Side-chain changes in a nanobody against a hydrogenase maturation protease

The target was a hydrogenase maturation protease from Cyanophyceae: MFERSKILIIGYGNTLRGDDGVGYKIAEMIEQWNLDNITSIAVHQLTPDLADKIAQSDTVFFIDAIPIHDINTANIQIKTLSINEKINNLAHHNNPEQLLYLTAAIYQKFPIAYWILVPALNFNFSEEFSLITQNHVNLTLEKIKNMLSIK

The starting binder was a nanobody (VHH) of 126 residues: EVQLVESGGGLVQPGGSLRLSCAASGRTFSDYDMAWFRQAPGQEREFVAGIKWGGIDTLYADSVRGRFTNSRDNSKNTLYLQMNSLRAEDTAVYYCAAIEAGDDDIPVEEEDYSYWGQGTLVTVSS

In silico complex, binder last:
């Protein structure tokens, strides 16, 4: 009997605010991969009810936009997250670290977690991505494929 | 062809911990899916844990799930097995194995693996 790792992707952001929806859209694109051990969820914002799904995974990826003001500083960031005891007192659930804390507190589960931050230039009221953000979407998908051993 | 050398075996008490390493050389490490197997005296070699070339997608035998963590550092060409909460039945020679990376699931049969290390002995005893 063998147990394969369960991988969860949570892409989030407001698709009505231009490039702020990049996490949401990347999660939608990954769902189309239709891979047995990967679950991909697109949401407009992180909510406490996601803790149940996070608890059922071995590894979770949070995909979000990060605002940039200069095209020359635009890099995709990948951060490993850990539970911080100091965050415990704030009781906020609107960022990945606090959602991980909630998951640990309720379910006693500690998945490995990554935070992928995709540069975003255009937060104007629009459903369209800027051209530079479209390039970063493709780069982000390639980075995720490499991490998940998908050719 | 890739060459594999295990290290980190030894004598440990039940409930103890041990970390095994497998150093790879000769070919690009990220071209390989990696696994640990073990062989107790008088037994066939059995699958313990596997990890695909990207380092996230893993597979564990039920007997070690929750106690062992398989990981890899592709920048150091090294595979690791962190073994916690060790039991007497974990006593075995542990082998590092490699197969060329593909889209397939991690193989669990020893016949599927092309490259092998020499093994490192782990003894769990009072």
């Amino acid at each position: 009997m063998f147990e394969r790792s369960k991988i969860l992707i949570i892409g989030y952001g407001n698709t009505l605010r231009g490039d702020d929806g990049v996490g949401y859209k990347i999660a939608e694109m990954i769902e189309q991969w239709n891979l047995d051990n990967i679950t991909s969820i697109a949401v407009h914002q992180l909510t406490p009810d996601l803790a149940d799904k996070i608890a059922q995974s071995d590894t979770v990826f949070f995909i979000d936009a990060i605002p940039i003001h200069d095209i020359n500083t635009a890099n995709i960031q990948i951060k490993t997250l850990s539970i911080n005891e100091k965050i415990n007192n704030l009781a906020h659930h609107n960022n990945p670290e606090q959602l991980l804390y909630l998951t640990a507190a309720i379910y006693q589960k500690f998945p490995i977690a990554y935070w992928i931050l995709v540069p975003a230039l255009n937060f104007n009221f629009s459903e369209e991505f800027s051209l530079i953000t479209q390039n970063h979407v493709n780069l982000t998908l390639e980075k995720i494929k490499n991490m998940l051993s998908i050719k | 062809e890739v060459q594999l050398v295990e290290s980190g075996g030894g004598l440990v008490q039940p409930g103890g911990s041990l970390r095994l390493s497998c150093a790879a050389s000769g070919r690009t490490f990220s071209d390989y899916d990696m696994a640990w197997f073990r062989q107790a005296p008088g037994q066939e070699r059995e699958f313990v844990a596997g990890i695909k070339w990207g380092g996230i997608d893993t597979l564990y035998a039920d007997s070690v799930r929750g106690r062992f963590t398989n990981s890899r550092d592709n920048s150091k060409n090294t595979l690791y097995l962190q073994m916690n909460s060790l039991r007497a039945e974990d006593t075995a020679v542990y082998y590092c194995a490699a197969i060329e990376a593909g889209d397939d699931d991690i193989p669990v049969e020893e016949e599927d693996y092309s490259y092998w290390g020499q093994g490192t002995l782990v003894t769990v005893s009072s």

Residues are numbered sequentially along each chain, not by an antibody scheme. All structures were computed, and statements about binding describe the predicted quality of the interface, untested by experiment.

The site combined the target's N-terminal segment, Met1 to Ile7, with its C-terminal helix and tail, Asn146 to Lys151. Binder Thr58, Tyr60 and Asp62 formed backbone-to-backbone hydrogen bonds with target Ser5, Glu3 and Met1, respectively. In the binder's CDR2 loop, Ile56 lay against target Ile7, Thr59, Tyr114, Met147 and Leu148, Asp57 formed a salt bridge with target Arg4, and Lys52 to Gly54 met target Ser149. CDR3 reached both ends of the target chain. This design served as the first lead.

Step 1. With the binder changes W53G/G54K/T58M, predicted affinity fell sharply. Trp53 had rested against target Asn146, Ser149 and Lys151, while the backbones of Gly54 and Thr58 had bonded to target Ser149 and Ser5. The variant could not be placed reliably on the target. Losing an aromatic surface or crowding the loop could each explain this, but the changes were not tested separately.

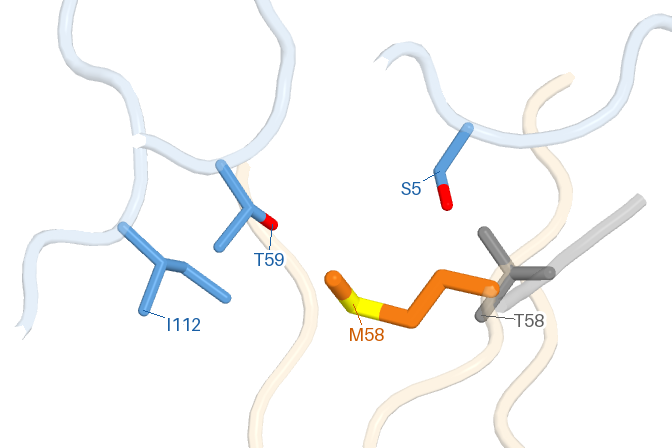
T58M beside target Ser5, Thr59 and Ile112, with the old side chain gray, the new one orange and target residues blue. These views use one predicted model apiece and draw its polar contacts as dashes; the description keeps to bonds found in a majority of the models.

Step 2. G54K/G102T made predicted binding much weaker. Gly54 had hydrogen-bonded to target Ser149, whereas Gly102 had only grazed target Lys151. No dependable complex emerged. Glycine fits tight spaces and adopts backbone angles that other residues resist, so G54K, shared with step 1, was the likelier cause.

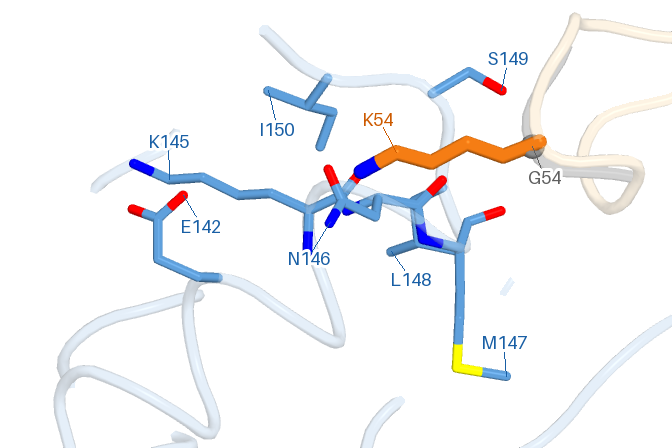
G54K, with the variant laid onto the earlier design's pose, near target Glu142 and Lys145 to Ile150.

Step 3. K52S/D57H was predicted to be very harmful. Lys52 had contacted target Ser149, and Asp57 had combined its salt bridge to target Arg4 with hydrogen bonds to Ser5 and Asn37. The new binding arrangement was uncertain. Histidine lacks the negative charge that suits arginine, and serine has little of lysine's reach, so either change may have contributed.

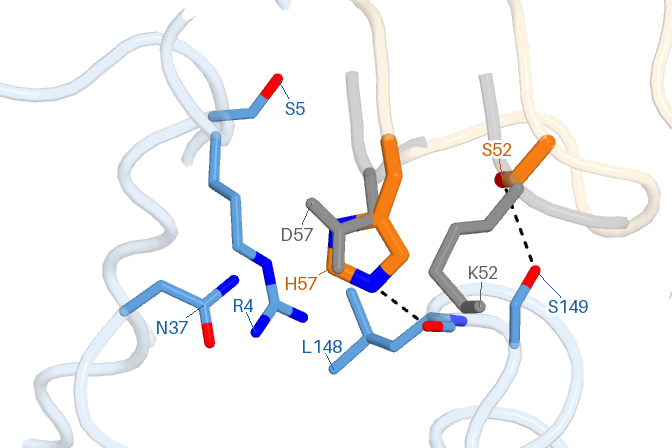
D57H and K52S with target Arg4, Ser5, Asn37, Leu148 and Ser149.

Step 4. After I56G/L59P/V108L, predicted affinity fell steeply. Ile56 had covered the largely hydrophobic patch around target Ile7 and Leu148, Leu59 had lain along target Phe2 to Arg4, and Val108 had touched Phe2. The variant had no convincing placement. Glycine presumably left the patch uncovered, and proline may have distorted the stretch that paired with the target backbone.

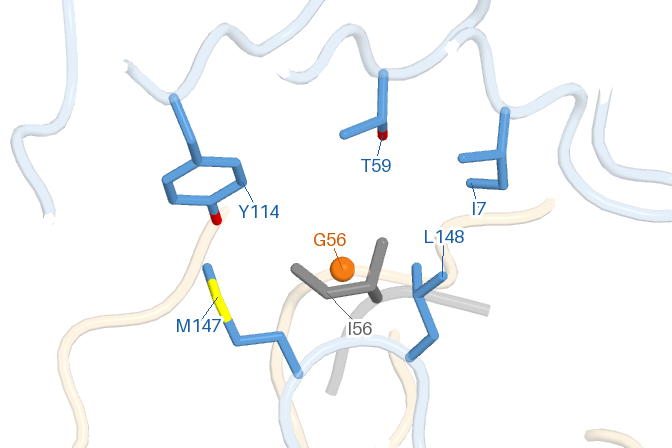
I56G among target Ile7, Thr59, Tyr114, Met147 and Leu148.

Step 5. T58V/S114D was predicted to be harmless but brought no clear gain, so the starting design remained the current lead. Val58 kept the backbone hydrogen bonds to target Ser5, although binder Asp57 lost its bond to that residue. Binder position 114 had no lasting target contact before or after. Valine resembles threonine in shape, which suggested that the hydroxyl at 58 was dispensable here.

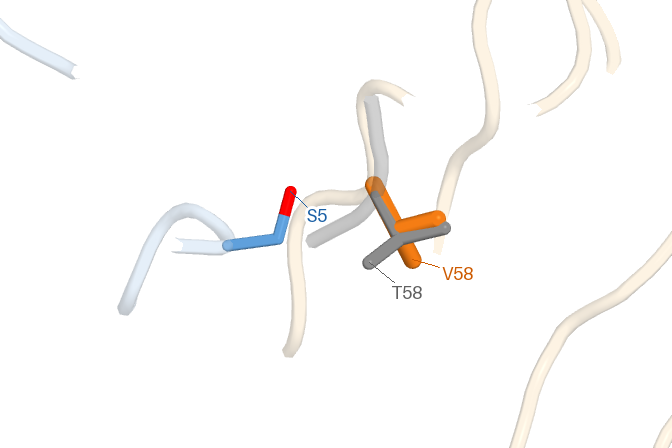
T58V next to target Ser5.

Step 6. Predicted binding was far weaker with K52N/D57Y. As in step 3, the changes replaced the residues that met target Ser149 and Arg4, and no trustworthy complex resulted. A ring again stood in for the small, charged Asp57. This supported a role for its salt bridge, although Lys52 had changed on both occasions.

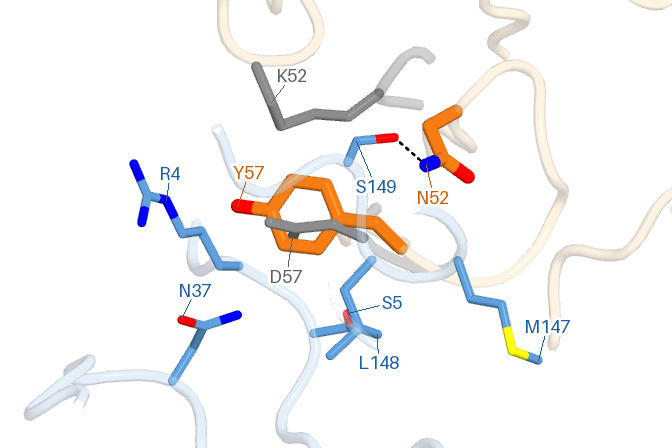
D57Y and K52N with target Arg4, Ser5, Asn37 and Met147 to Ser149.

Step 7. With I56V/D103Y, predicted affinity rose, and the variant became the current lead. Val56 retained contact with target Ile7, Thr59, Met147 and Leu148 while exchanging Tyr114 for Phe61. Asp103 had only brushed target Lys151, and Tyr103 found no steady partner. Nearby, binder Asp104 gained a backbone hydrogen bond to target Arg4 and binder Ile106 settled against the same arginine, while binder Ala101 lost its bond to target Lys151. The benefit could have come from a better fit of the smaller valine, a rearranged CDR3, or both.

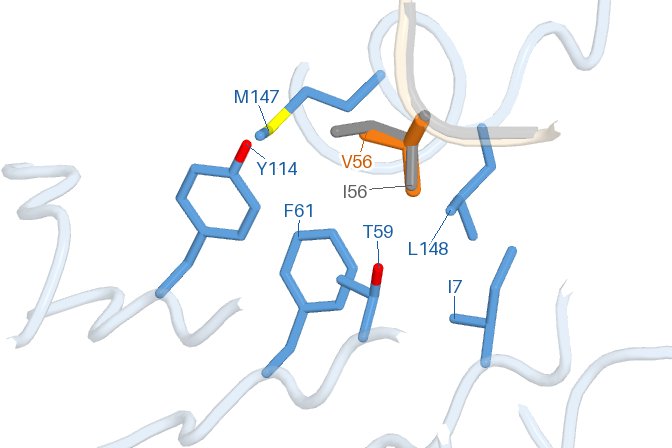
I56V among target Ile7, Thr59, Phe61, Tyr114, Met147 and Leu148.

Step 8. T58S/G102S/V108T was predicted to be helpful, and these changes joined those of step 7 in the current lead. Locally, little differed: Ser58 kept the backbone bonds to target Ser5, Thr108 still touched target Phe2, and position 102 still lacked a steady contact. Elsewhere, binder Arg65 gained a salt bridge to target Asp58 and a hydrogen bond to the backbone of target Arg4, and binder Tyr103 reached target Ser149. These gains may have outweighed the loss of the Asp57 bond to target Ser5 and of the Asp104 and Ile106 contacts with target Arg4. No single change could be credited.

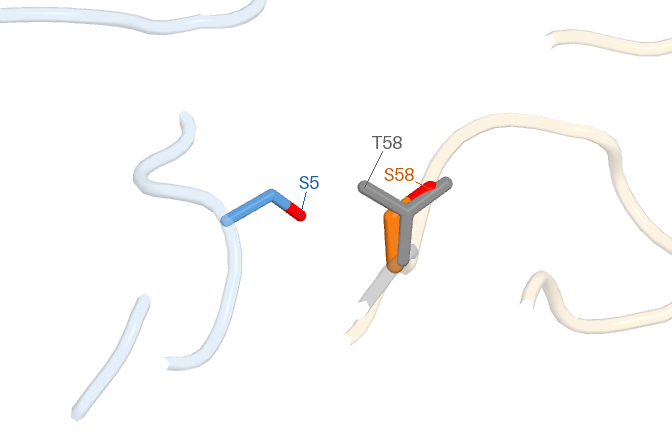
T58S next to target Ser5.

Step 9. V56I/S58I/Y103N gave weaker predicted binding than the current lead. Ile56 added contact with target Tyr114 and a backbone hydrogen bond to target Ser5, and Ile58 preserved the backbone pairing. Tyr103 had spread across target Ser149, Ile150 and Lys151, whereas Asn103 bonded to the Lys151 backbone. Binder Trp53 and Ala101 also gained contacts with Lys151, but binder Arg65 lost its bond to target Arg4. The added contacts apparently did not make up for those given away.

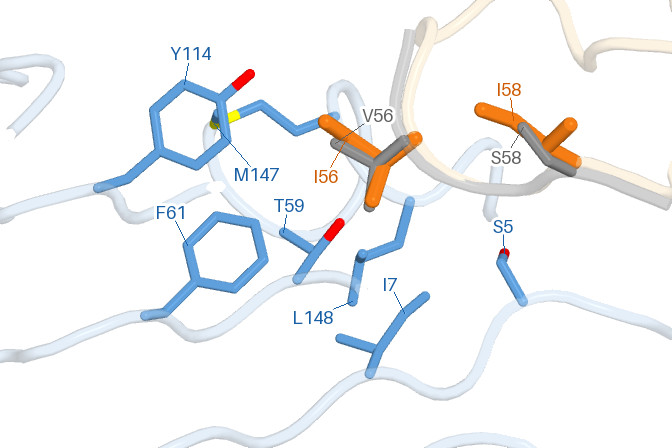
V56I and S58I with target Ser5, Ile7, Thr59, Phe61, Tyr114, Met147 and Leu148.

Step 10. W53N/G55F caused a large fall in predicted affinity. Asn53 replaced tryptophan's packing against target Ser149 with a hydrogen bond. Gly55 had scarcely reached target Met147, whereas Phe55 lay against both Met147 and Tyr114. These contacts did not explain the fall, though the loop may have needed the bulk of Trp53 or the backbone freedom of Gly55.

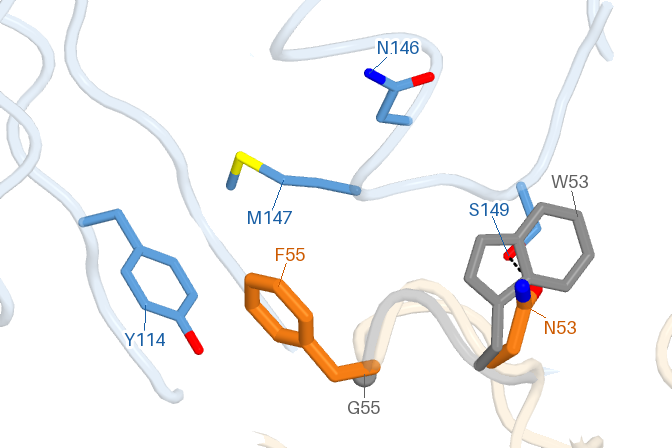
W53N and G55F near target Tyr114, Asn146, Met147 and Ser149.

Step 11. G54R/S58G was predicted to be strongly harmful. Arg54 hydrogen-bonded to target Asn146 and leaned on Asn146 and Met147, but the backbone bond from Gly54 to target Ser149 was gone. Gly58 maintained the pairing with target Ser5. A side chain at 54 may have shifted the loop, while glycine at 58 may have made the paired stretch too flexible.

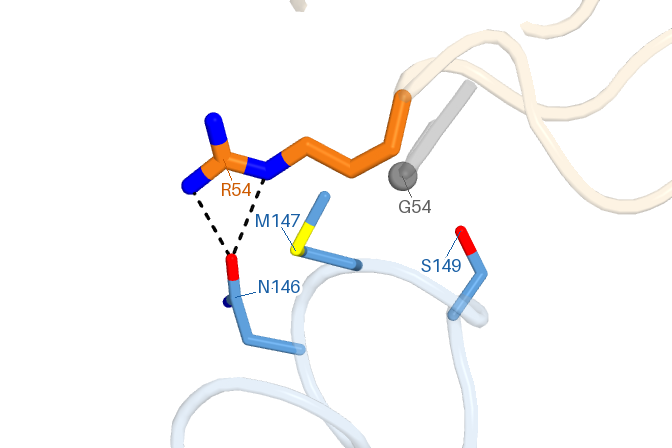
G54R with target Asn146, Met147 and Ser149.

Step 12. With G54I/V56A, predicted binding was much weaker. The binder's position became uncertain, so no new contacts could be assigned. Branched isoleucine probably fitted poorly where Gly54 had approached target Ser149, and alanine would cover less of the target patch around Ile7, Phe61 and Leu148 than valine had.

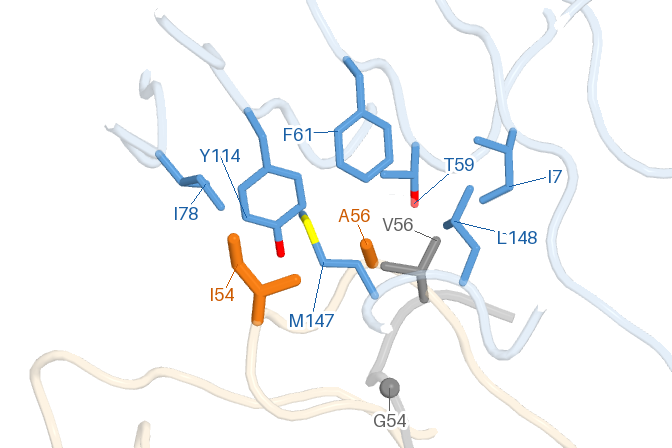
V56A and G54I among target Ile7, Thr59, Phe61, Ile78, Tyr114, Met147 and Leu148.

Step 13. Predicted affinity fell markedly with W53S/G55I. Ser53 kept only a glancing contact with target Ser149, where tryptophan had packed. Ile55 went beyond glycine's faint contact to meet target Tyr114 and Met147, and binder Val56 gained a backbone-to-backbone bond with Met147. As in step 10, extra packing at 55 accompanied a poorer result, but the cost of losing Trp53 could not be separated from that of losing Gly55.

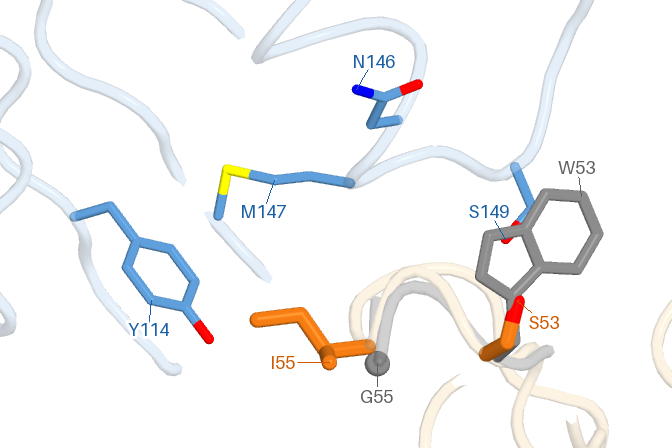
G55I and W53S near target Tyr114, Asn146, Met147 and Ser149.

Step 14. V56I/S58T, which restored two starting residues, was predicted to be harmful. Ile56 again added contact with target Tyr114 and a backbone bond to target Ser5, and Thr58 made a further hydrogen bond to Ser5. As in step 9, however, binder Arg65 lost its bond to the backbone of target Arg4. The smaller Val56 and Ser58 were thus favored as a pair, perhaps because they let the neighboring framework sit better.

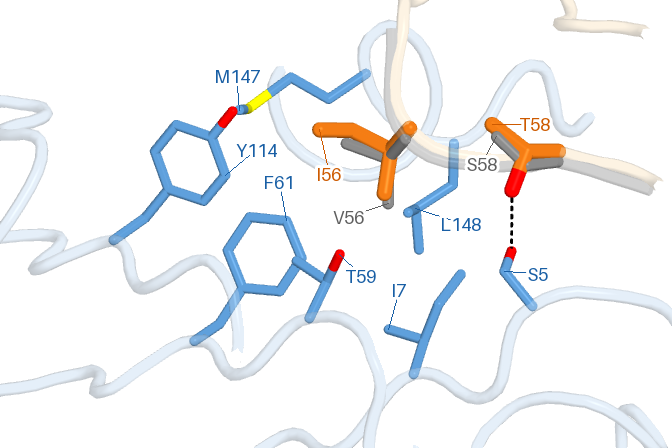
V56I and S58T with target Ser5, Ile7, Thr59, Phe61, Tyr114, Met147 and Leu148.

Step 15. G54T/S58I/L59R left predicted binding far weaker. The replaced residues had contacted target Ser149, Ser5 and Phe2 to Arg4, respectively, and the variant yielded no reliable complex. Ile58 had been compatible with backbone pairing in step 9, so suspicion fell more on the loss of Gly54 and on the positive charge placed beside target Arg4.

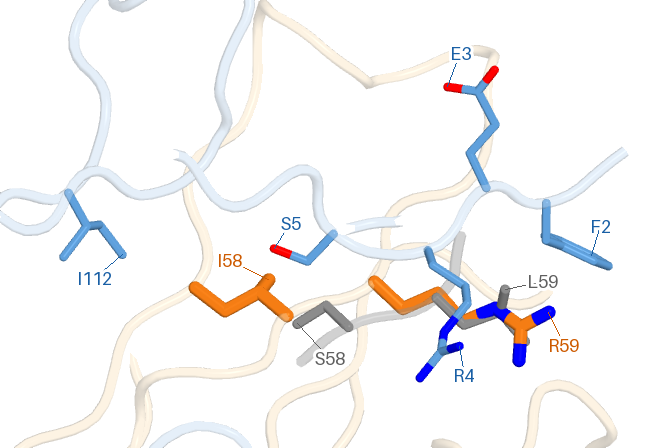
S58I and L59R beside target Phe2 to Ser5 and Ile112.

Step 16. S58Y/L59F was predicted to be very harmful. Tyr58 kept the backbone bonds to target Ser5, packed against it and target Asp58, and hydrogen-bonded to that aspartate. Phe59 touched only target Arg4, giving up leucine's contacts with Phe2 and Glu3. Binder Asp105 gained a salt bridge to Arg4, but binder Arg65 lost its links to target Arg4 and Asp58. Tyrosine may have displaced Arg65, and the rigid phenylalanine may have followed the target strand less well than leucine.

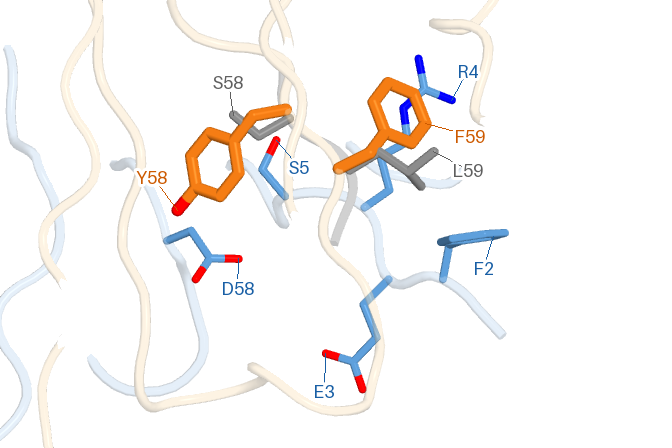
S58Y and L59F with target Phe2 to Ser5 and Asp58.

Step 17. After W53Q/G54N/V56Y, predicted affinity fell a long way. Trp53 and Gly54 had both engaged target Ser149, and Val56 had occupied the hydrophobic patch. No credible binding arrangement remained. Tyrosine was plausibly too large for valine's place, although the other two changes could also account for the result.

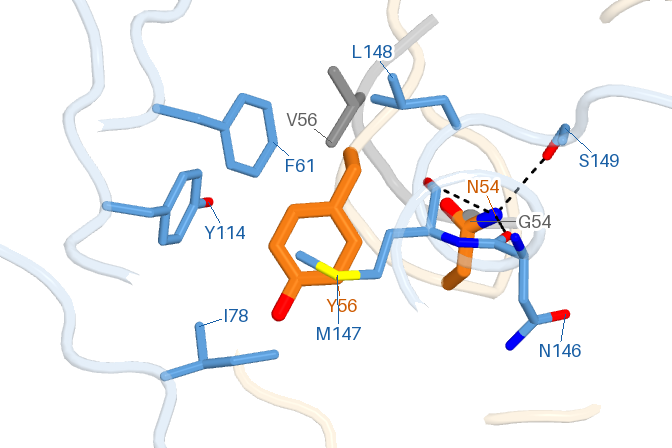
V56Y and G54N near target Phe61, Ile78, Tyr114 and Asn146 to Ser149.

Step 18. G54N/Y103G made predicted binding much weaker. Gly54 had bonded to target Ser149 and Tyr103 had covered target Ser149 to Lys151, so both changes affected the hold on the target's tail. The complex could not be modelled with confidence. Asparagine often substitutes for glycine in turns, but it may have lacked room here, and removing the tyrosine ring may have added to the cost.

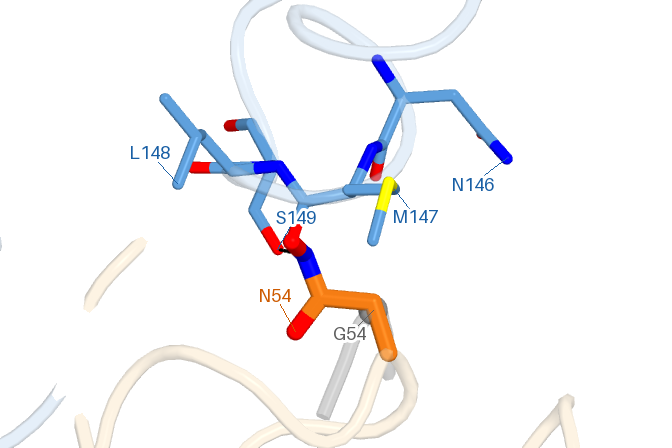
G54N beside target Asn146, Met147, Leu148 and Ser149.

The best design overall came from step 8 and carried I56V/T58S/G102S/D103Y/V108T. Its predicted binding was far stronger than that of the start, and its interface was modelled with confidence.

Its sequence was: EVQLVESGGGLVQPGGSLRLSCAASGRTFSDYDMAWFRQAPGQEREFVAGIKWGGVDSLYADSVRGRFTNSRDNSKNTLYLQMNSLRAEDTAVYYCAAIEASYDDIPTEEEDYSYWGQGTLVTVSS

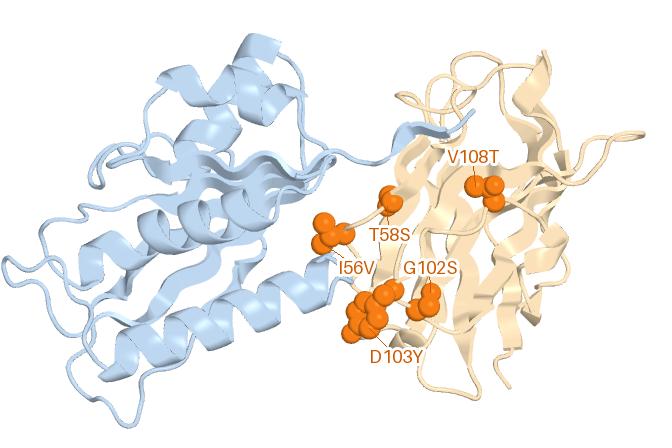
The whole final complex, with the target pale blue, the binder pale orange and the side chains that differ from the start as orange spheres.

For this target, the predictions favored a binder that paired its backbone at 58, 60 and 62 with the N-terminal segment while also holding the C-terminal tail. Binder Phe47, Leu59, Ala61 and Thr108 gathered around target Phe2. Charges were matched by an acidic residue at binder 57, facing target Arg4, and by binder Arg65, facing target Glu3 and Asp58. A compact hydrophobic valine at 56 suited the target patch of Ile7, Thr59, Phe61, Met147 and Leu148, and did best alongside a small serine at 58. At the tail, the favored binder kept Lys52, glycines at 54 and 55, and aromatic side chains at 53 and 103.

The predictions most consistently disfavored variants with a side chain at 54. They also argued against shrinking Trp53 while enlarging Gly55, replacing Lys52 and Asp57, putting very small or aromatic residues at 56, and exchanging Leu59 for proline, arginine or phenylalanine. Because every step combined changes, these preferences remain inferences at any single position. Added contacts alone were a poor guide to predicted affinity, particularly when they came at the expense of the CDR2 glycines or the bonds made by Arg65.